The target is the glycine cleavage system H protein, a small lipoyl carrier that shuttles intermediates between the enzymes that break down glycine.

Target sequence: MKIDQNARYTKTHEWARKEDDVFVIGISDYAQSTLSDIVYVELPEVGDEIIGGDQFGVVESVKAAADVFSPLSGEVVAINEALEDAPEVVNSDAFGDGWLIKIKAGDETEWDTLLTPEDYQQVIETESE

The starting design is a 69-residue minibinder: SLMDDIARQPRDHAALMAVIKGEEAEAIRSGKMTPKLQRFFEKRKAAAEKWLSKKLPQIIADHARRNNQ

Predicted starting complex, target first:
């Protein structure tokens, strides 16, 4: 399983990575592998306000639909519009082109509460045994 | 096998469509249907069709690539 060393994580398998003045958010490589083929994503609208810990979207695979929860609070400044035509990019490049939203964080101290890559590795190891 | 992979895709598609349609019917029965929720169900059904239409050529191409290695 890939784990991005520049991201931080939730126990529900979302990641956040700081890029300039925004945070990029997606689901982890572990999450996409567990879900199987992703067929649809439902994303918020640019301008929407998101609260950390709240659902912002849905990822649906051939096996299941999963709610996606935000690691951080902030305003949505971009959504990955390519996922409407090519949701399978989430399977093939979960930490790269498979990103879901970008937000401008309202409270960057929330970053300090997220799981480090090392802590997230332990979450995966515990769930995958 | 290639033939097993090909046969599985319509079954997975049918199962997914049944789930989506079941949820849609429940939203109607419970009185919770809204125009936004209706568009959500329509997008999901369209996405399931698109997934199936892309999956079979992809499986065939993947098997052809492996045979050339």

The site on the target combines a hydrophobic patch (V39 and Y40 on a strand, V62 in a loop) with acidic residues, including D37 in a loop, E42 and E60 on strands, and E84, D85 and E88 in helical segments. The binder meets it with two helices. All structures and binding outcomes here come from computational prediction of the complex, with nothing measured experimentally. Each variant is made from the running best, initially the starting design, and every mutation is in the binder.

## Variant 1

K43->Y replaces a helix 2 lysine that rests against target Y40. The mutation is predicted to be strongly damaging, and the binder can no longer be placed reliably. A rigid ring may fit beside Y40 less well than a flexible lysine.

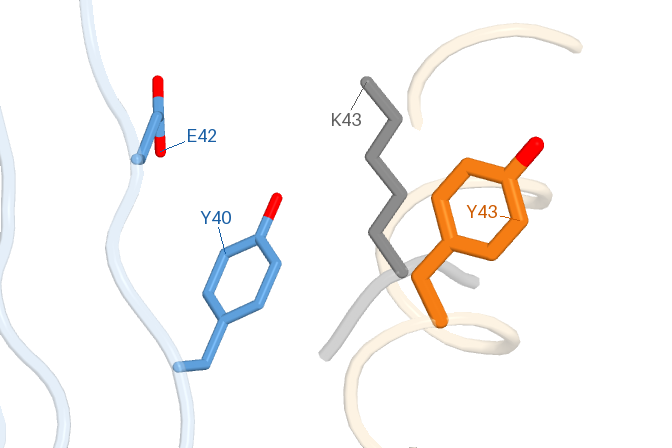
K43->Y near target Y40 and E42, with the old side chain gray, the new one orange and target residues blue. These views use one predicted model apiece and draw its polar contacts as dashes; the text counts only contacts that most of the models share.

## Variant 2

L16->F enlarges a helix 1 leucine that contacts target V39 and E60. The predicted effect is severely damaging, with no dependable binding arrangement. Both residues are hydrophobic, so size or shape is the likely problem.

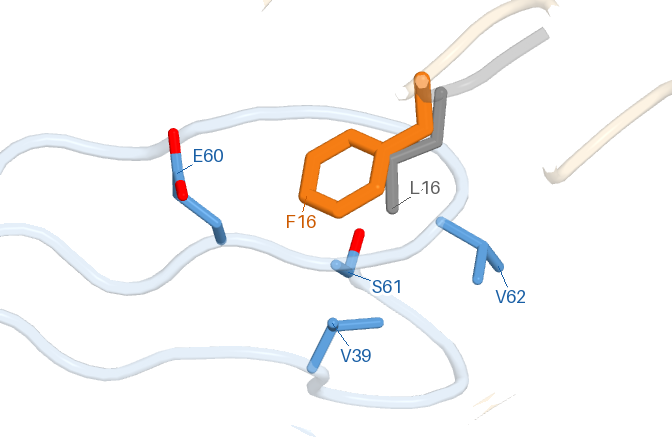
L16->F beside target V39, E60, S61 and V62.

## Variant 3

K55->W puts tryptophan in place of a helix 2 lysine that forms a salt bridge with target D37. This is predicted to be highly damaging and leaves the binder's position uncertain. Losing the charge pair and adding bulk could both contribute.

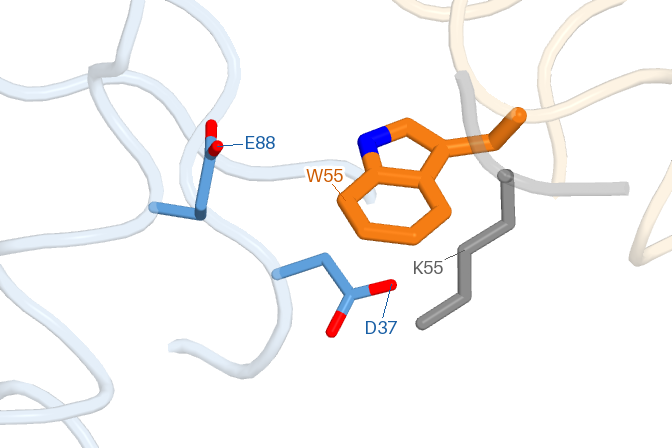
K55->W with target D37 and E88.

## Variant 4

L16->D, R44->I and W51->I alter both helices. L16 contacts target V39 and E60, while R44 lies against target Y40 and pairs with E60. W51 covers target D37, V39 and V62 and hydrogen-bonds to D37. The combination is predicted to be strongly damaging, and no credible complex emerges. An acid near E60, a lost salt bridge and a missing indole ring are all plausible causes.

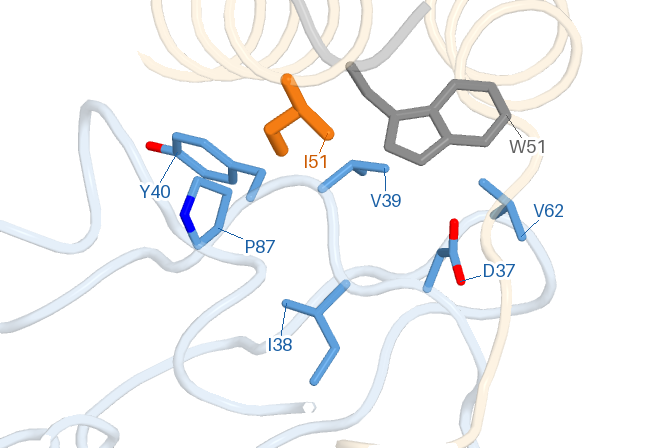
W51->I overlaid on the earlier pose, near target D37, V39, Y40 and V62.

## Variant 5

K43->L exchanges the lysine beside target Y40 for a branched hydrophobic residue. Severe damage is predicted, without a reliable placement. As with tyrosine, the result suggests that lysine offers more than nonpolar contact, perhaps through its charge near an acidic surface.

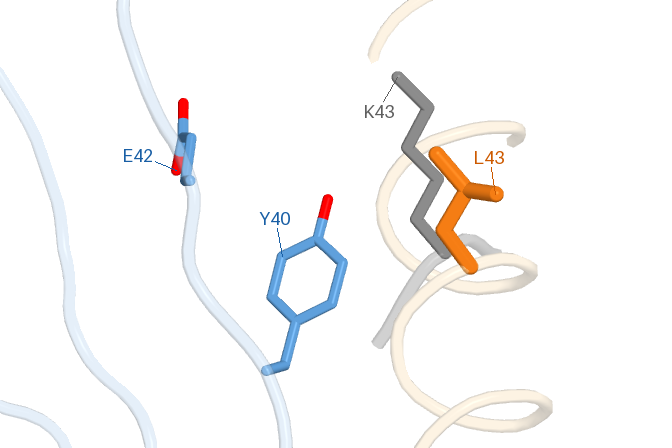
K43->L next to target Y40 and E42.

## Variant 6

V19->K changes a helix 1 residue with no persistent target contact, and F40->T removes a helix 2 ring lying against target Y40 and E42. The pair is predicted to be advantageous and becomes the running best. Binder K19 forms a salt bridge with target E60, while T40 only grazes the ring's former partners. The new charge pair probably outweighs the lost packing, although neither mutation is tested alone.

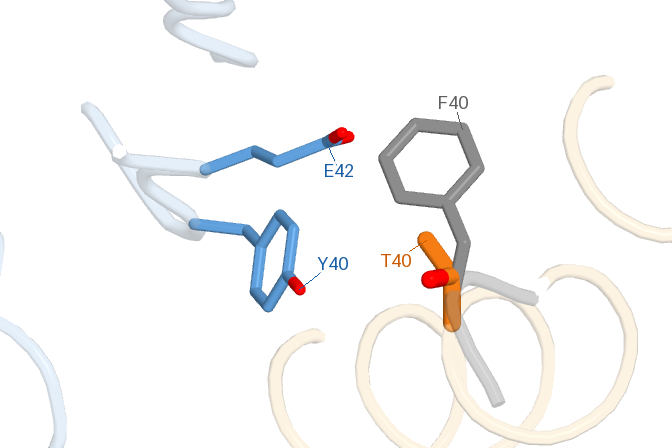
F40->T beside target Y40 and E42.

## Variant 7

K19->E reverses the charge paired with target E60, I20->K replaces a residue that brushes E60, and K43->I alters the contact with target Y40. Together they are predicted to be highly damaging, leaving no well-defined complex. Repulsion between binder E19 and target E60 is a reasonable suspect, as is the loss of K43.

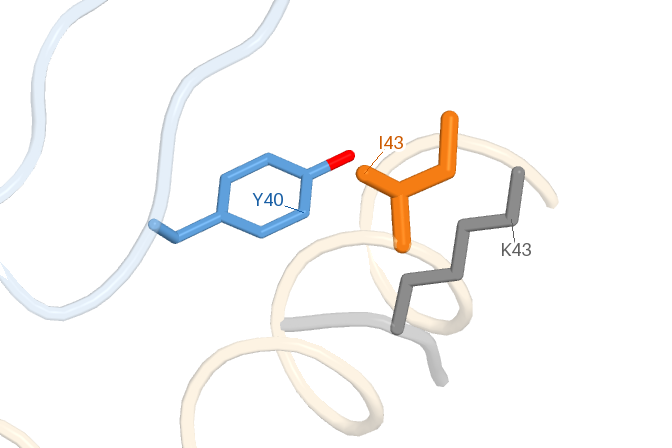
K43->I superimposed on the earlier pose, with target Y40.

## Variant 8

K54->Q neutralizes a helix 2 lysine that hydrogen-bonds to the backbone of target D85 and pairs with target E88. This single mutation is predicted to be strongly damaging, and the binding mode becomes uncertain. Glutamine can still donate hydrogen bonds, so lysine's charge or reach appears to matter.

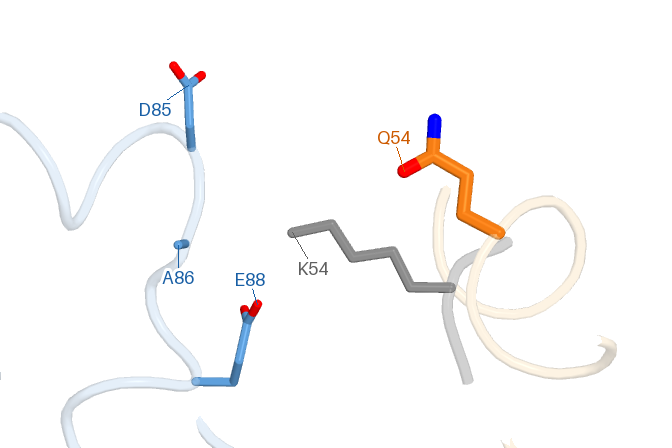
K54->Q overlaid on the earlier pose, near target D85, A86 and E88.

## Variant 9

K19->R alters a partner of target E60, R39->K changes a residue without lasting contact, and W51->R removes the ring covering target D37, V39 and V62. The set is predicted to be severely damaging, with no trustworthy placement. Loss of tryptophan, the least conservative change, is the likeliest cause, since arginine would cover the valines poorly.

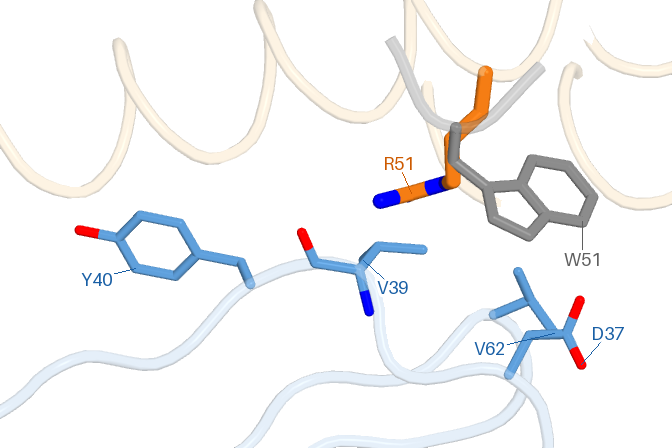
W51->R superimposed on the earlier pose, with target D37, V39, Y40 and V62.

## Variant 10

K43->L, at the contact with target Y40, now comes with K55->R, at the salt bridge to target D37. The variant is predicted to be damaging. Binder L43 still meets Y40 and R55 still pairs with D37, so the contacts do not explain the decline.

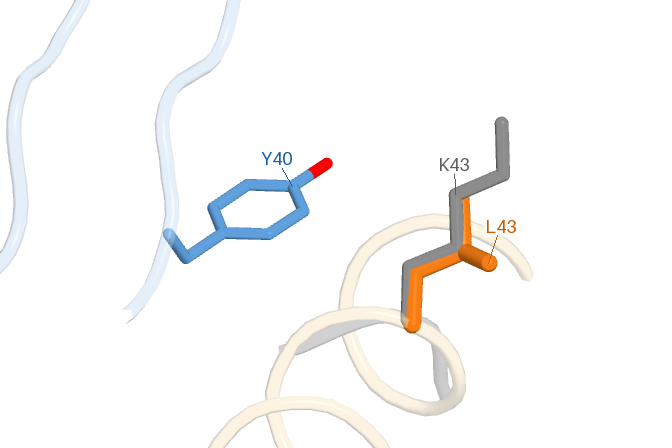
K43->L beside target Y40.

## Variant 11

R44->P replaces the arginine that lies against target Y40 and pairs with target E60. The prediction is for heavy damage, and the binder has no settled position. Proline cannot form the salt bridge and probably also distorts helix 2.

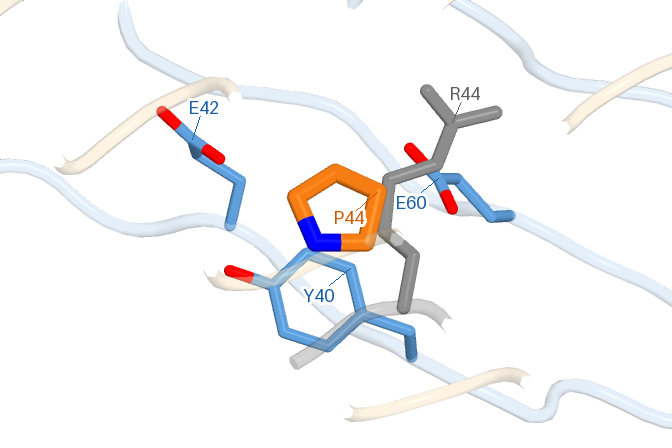
R44->P near target Y40, E42 and E60.

## Variant 12

I20->V shortens a residue grazing target E60, and A47->L enlarges one against target Y40. K50->E reverses a lysine that engages target D85 through packing, a salt bridge and a backbone hydrogen bond. These mutations are predicted to be damaging.

The binder shifts: V20 still grazes E60, L47 meets target V39, and E50 has no steady partner. Binder H13 and L16 reach target K63, and L16 also gains target A64 but leaves V39. Binder K43 loses Y40, and W51 loses its hydrogen bond to target D37. Crowding at position 47 or repulsion from D85 may drive the movement.

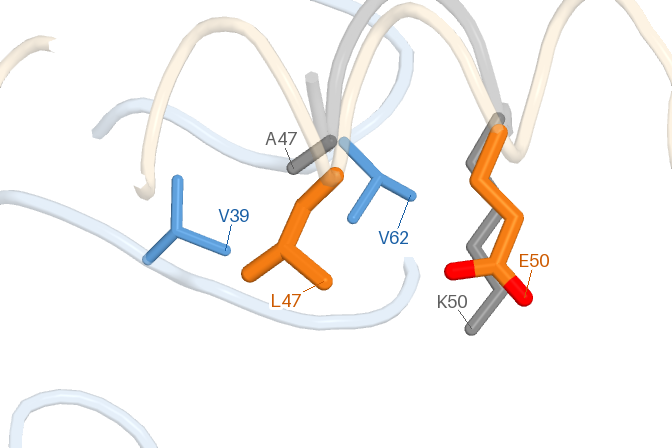
A47->L and K50->E with target V39 and V62, the old binder overlaid on the new pose.

## Variant 13

E49->D shortens a helix 2 acid that makes no consistent contact with the target. The mutation is predicted to be advantageous and joins the running best. Binder D49 has no steady partner either, leaving the gain unexplained by contacts.

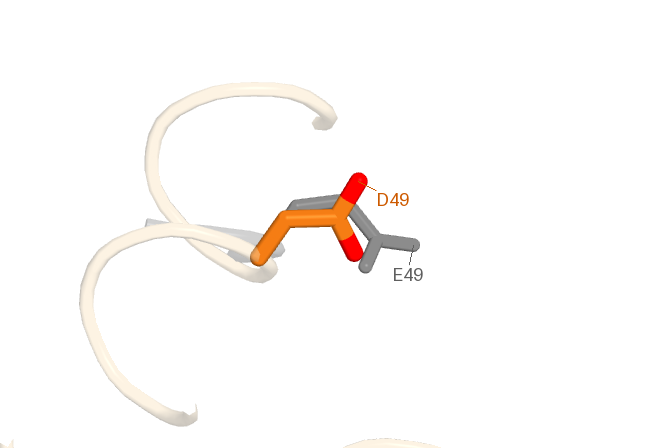
E49->D, with no target residue close enough to show.

## Variant 14

L16->F, R44->L and K54->R change residues that respectively touch target V39, E60 and V62; Y40 and E60; and D85 and E88. The result is predicted to be highly damaging, with no reliable complex. L16->F was damaging alone and may be so again, possibly compounded by the loss of the R44 salt bridge.

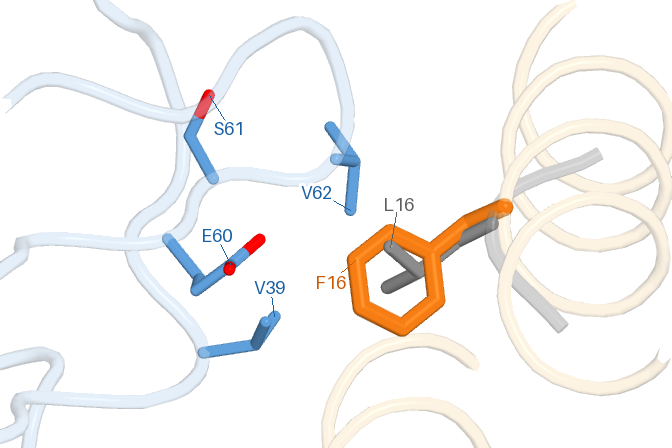
L16->F among target V39, E60, S61 and V62.

## Variant 15

R44->Y and A47->F introduce two rings where arginine engages target Y40 and E60 and alanine meets target V39 and Y40. They are predicted to be strongly damaging, and the binder's placement is unresolved. The rings may crowd Y40, and tyrosine cannot replace the charge pair with E60.

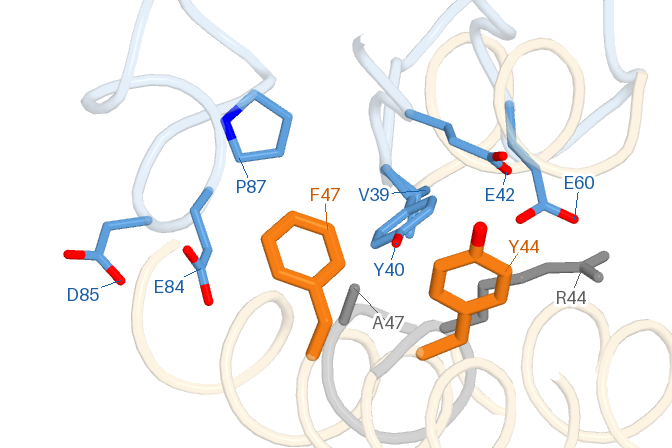
R44->Y and A47->F overlaid on the earlier pose, near target residues including V39, Y40 and E60.

## Variant 16

I6->L and D12->L in helix 1 accompany I60->V in helix 2, all at positions without stable target contacts. The combination is predicted to be advantageous and is carried forward as the running best. Binder L12 now rests against target V62, while L6 and V60 remain without partners. Extending hydrophobic coverage while removing an acid near an acidic target could explain the gain, though D12->L is not isolated.

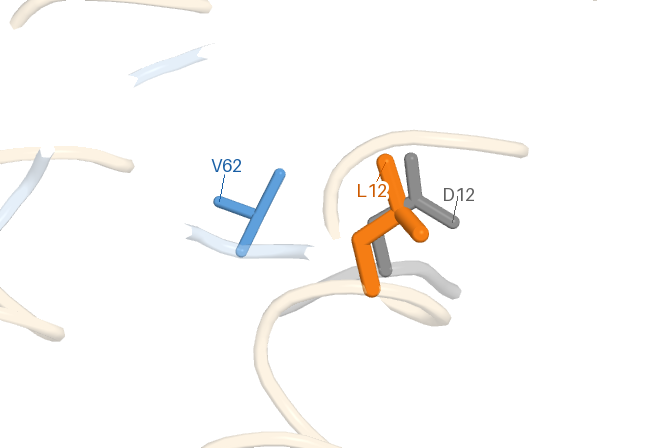
D12->L beside target V62.

## Variant 17

K43->R and A47->Y change two residues against target Y40, and K50->R changes the lysine paired with target D85. The variant is predicted to be severely damaging, even though new contacts form. Binder R43 pairs with target E84, and Y47 touches target V39, Y40 and E84 and hydrogen-bonds to the E84 backbone. Binder R50 lies against D85 and bonds to the backbones of E84 and D85. These gains may not repay the lost D85 salt bridge and the lost contact between position 43 and Y40.

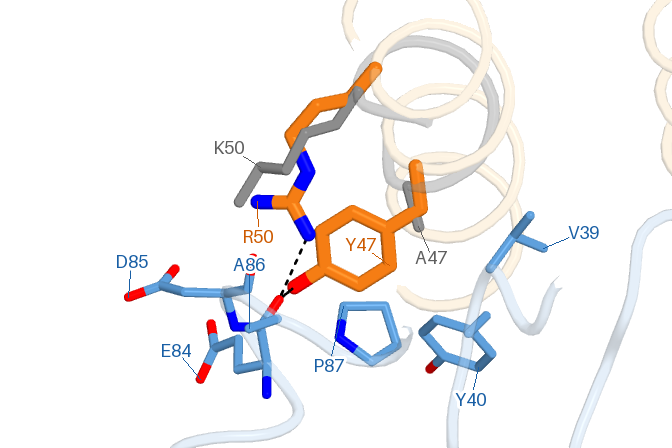
A47->Y and K50->R near target residues including V39, Y40, E84 and D85.

## Variant 18

T40->Q lengthens a residue now resting against target Y40, K50->V replaces the lysine paired with target D85, and I59->T changes a position without regular contact. The predicted effect is damaging. Binder Q40 only brushes target Y40 and E42, and neither V50 nor T59 holds a contact. The missing salt bridge is a likely contributor.

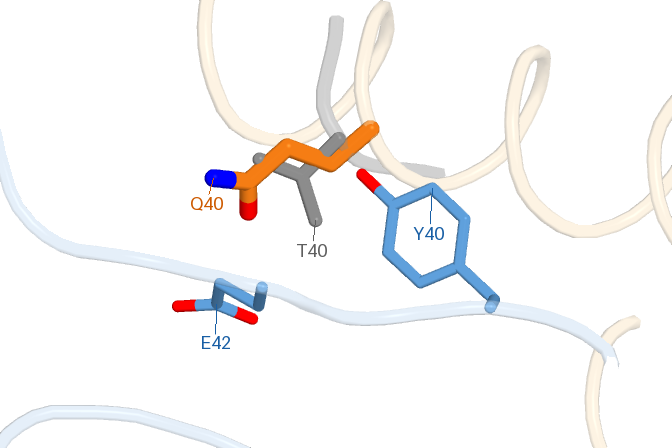
T40->Q with target Y40 and E42.

## The final design

Variant 16 is the overall best, and its predicted binding is far better than that of the starting design, with a confidently modelled interface. It carries I6->L, D12->L, V19->K, F40->T, E49->D and I60->V.

Final sequence: SLMDDLARQPRLHAALMAKIKGEEAEAIRSGKMTPKLQRTFEKRKAAADKWLSKKLPQIVADHARRNNQ

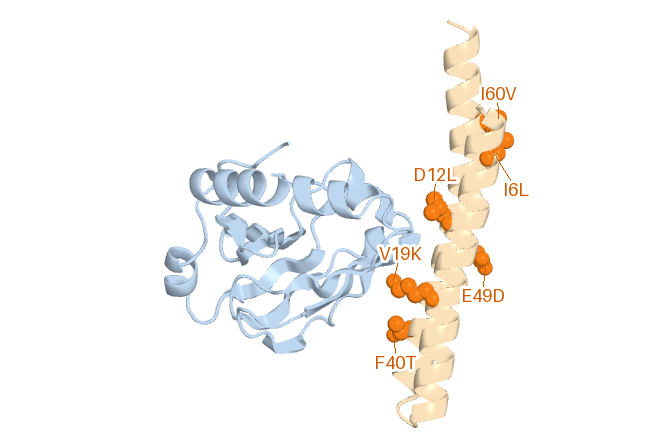
The final complex, with the target pale blue, the binder pale orange and side chains that differ from the start as orange spheres.

## What the predictions favor

The predictions favor closely fitted coverage of the target's hydrophobic patch. Binder L12, L16 and W51 cover target V39 and V62, with W51 also hydrogen-bonding to target D37. Target Y40 is met by the binder's small T40 and A47 and its long, flexible K43 and R44.

Around this patch, the predictions favor positive side chains matched to the target's acids: binder K19 and R44 with E60, K50 with D85, K54 with E88, and K55 with D37. Single mutations support keeping L16, K43, R44, K54 and K55, whereas the evidence for the other interface positions comes from combined changes.

The changes to avoid are aromatic rings at binder positions 16, 43 and 55, proline at 44, and neutral replacements for the interface lysines. Combined mutations also argue against enlarging A47, replacing W51 or placing acids opposite target E60 and D85. Even arginine is not an assured substitute for lysine, as every variant containing that exchange is predicted to bind less well.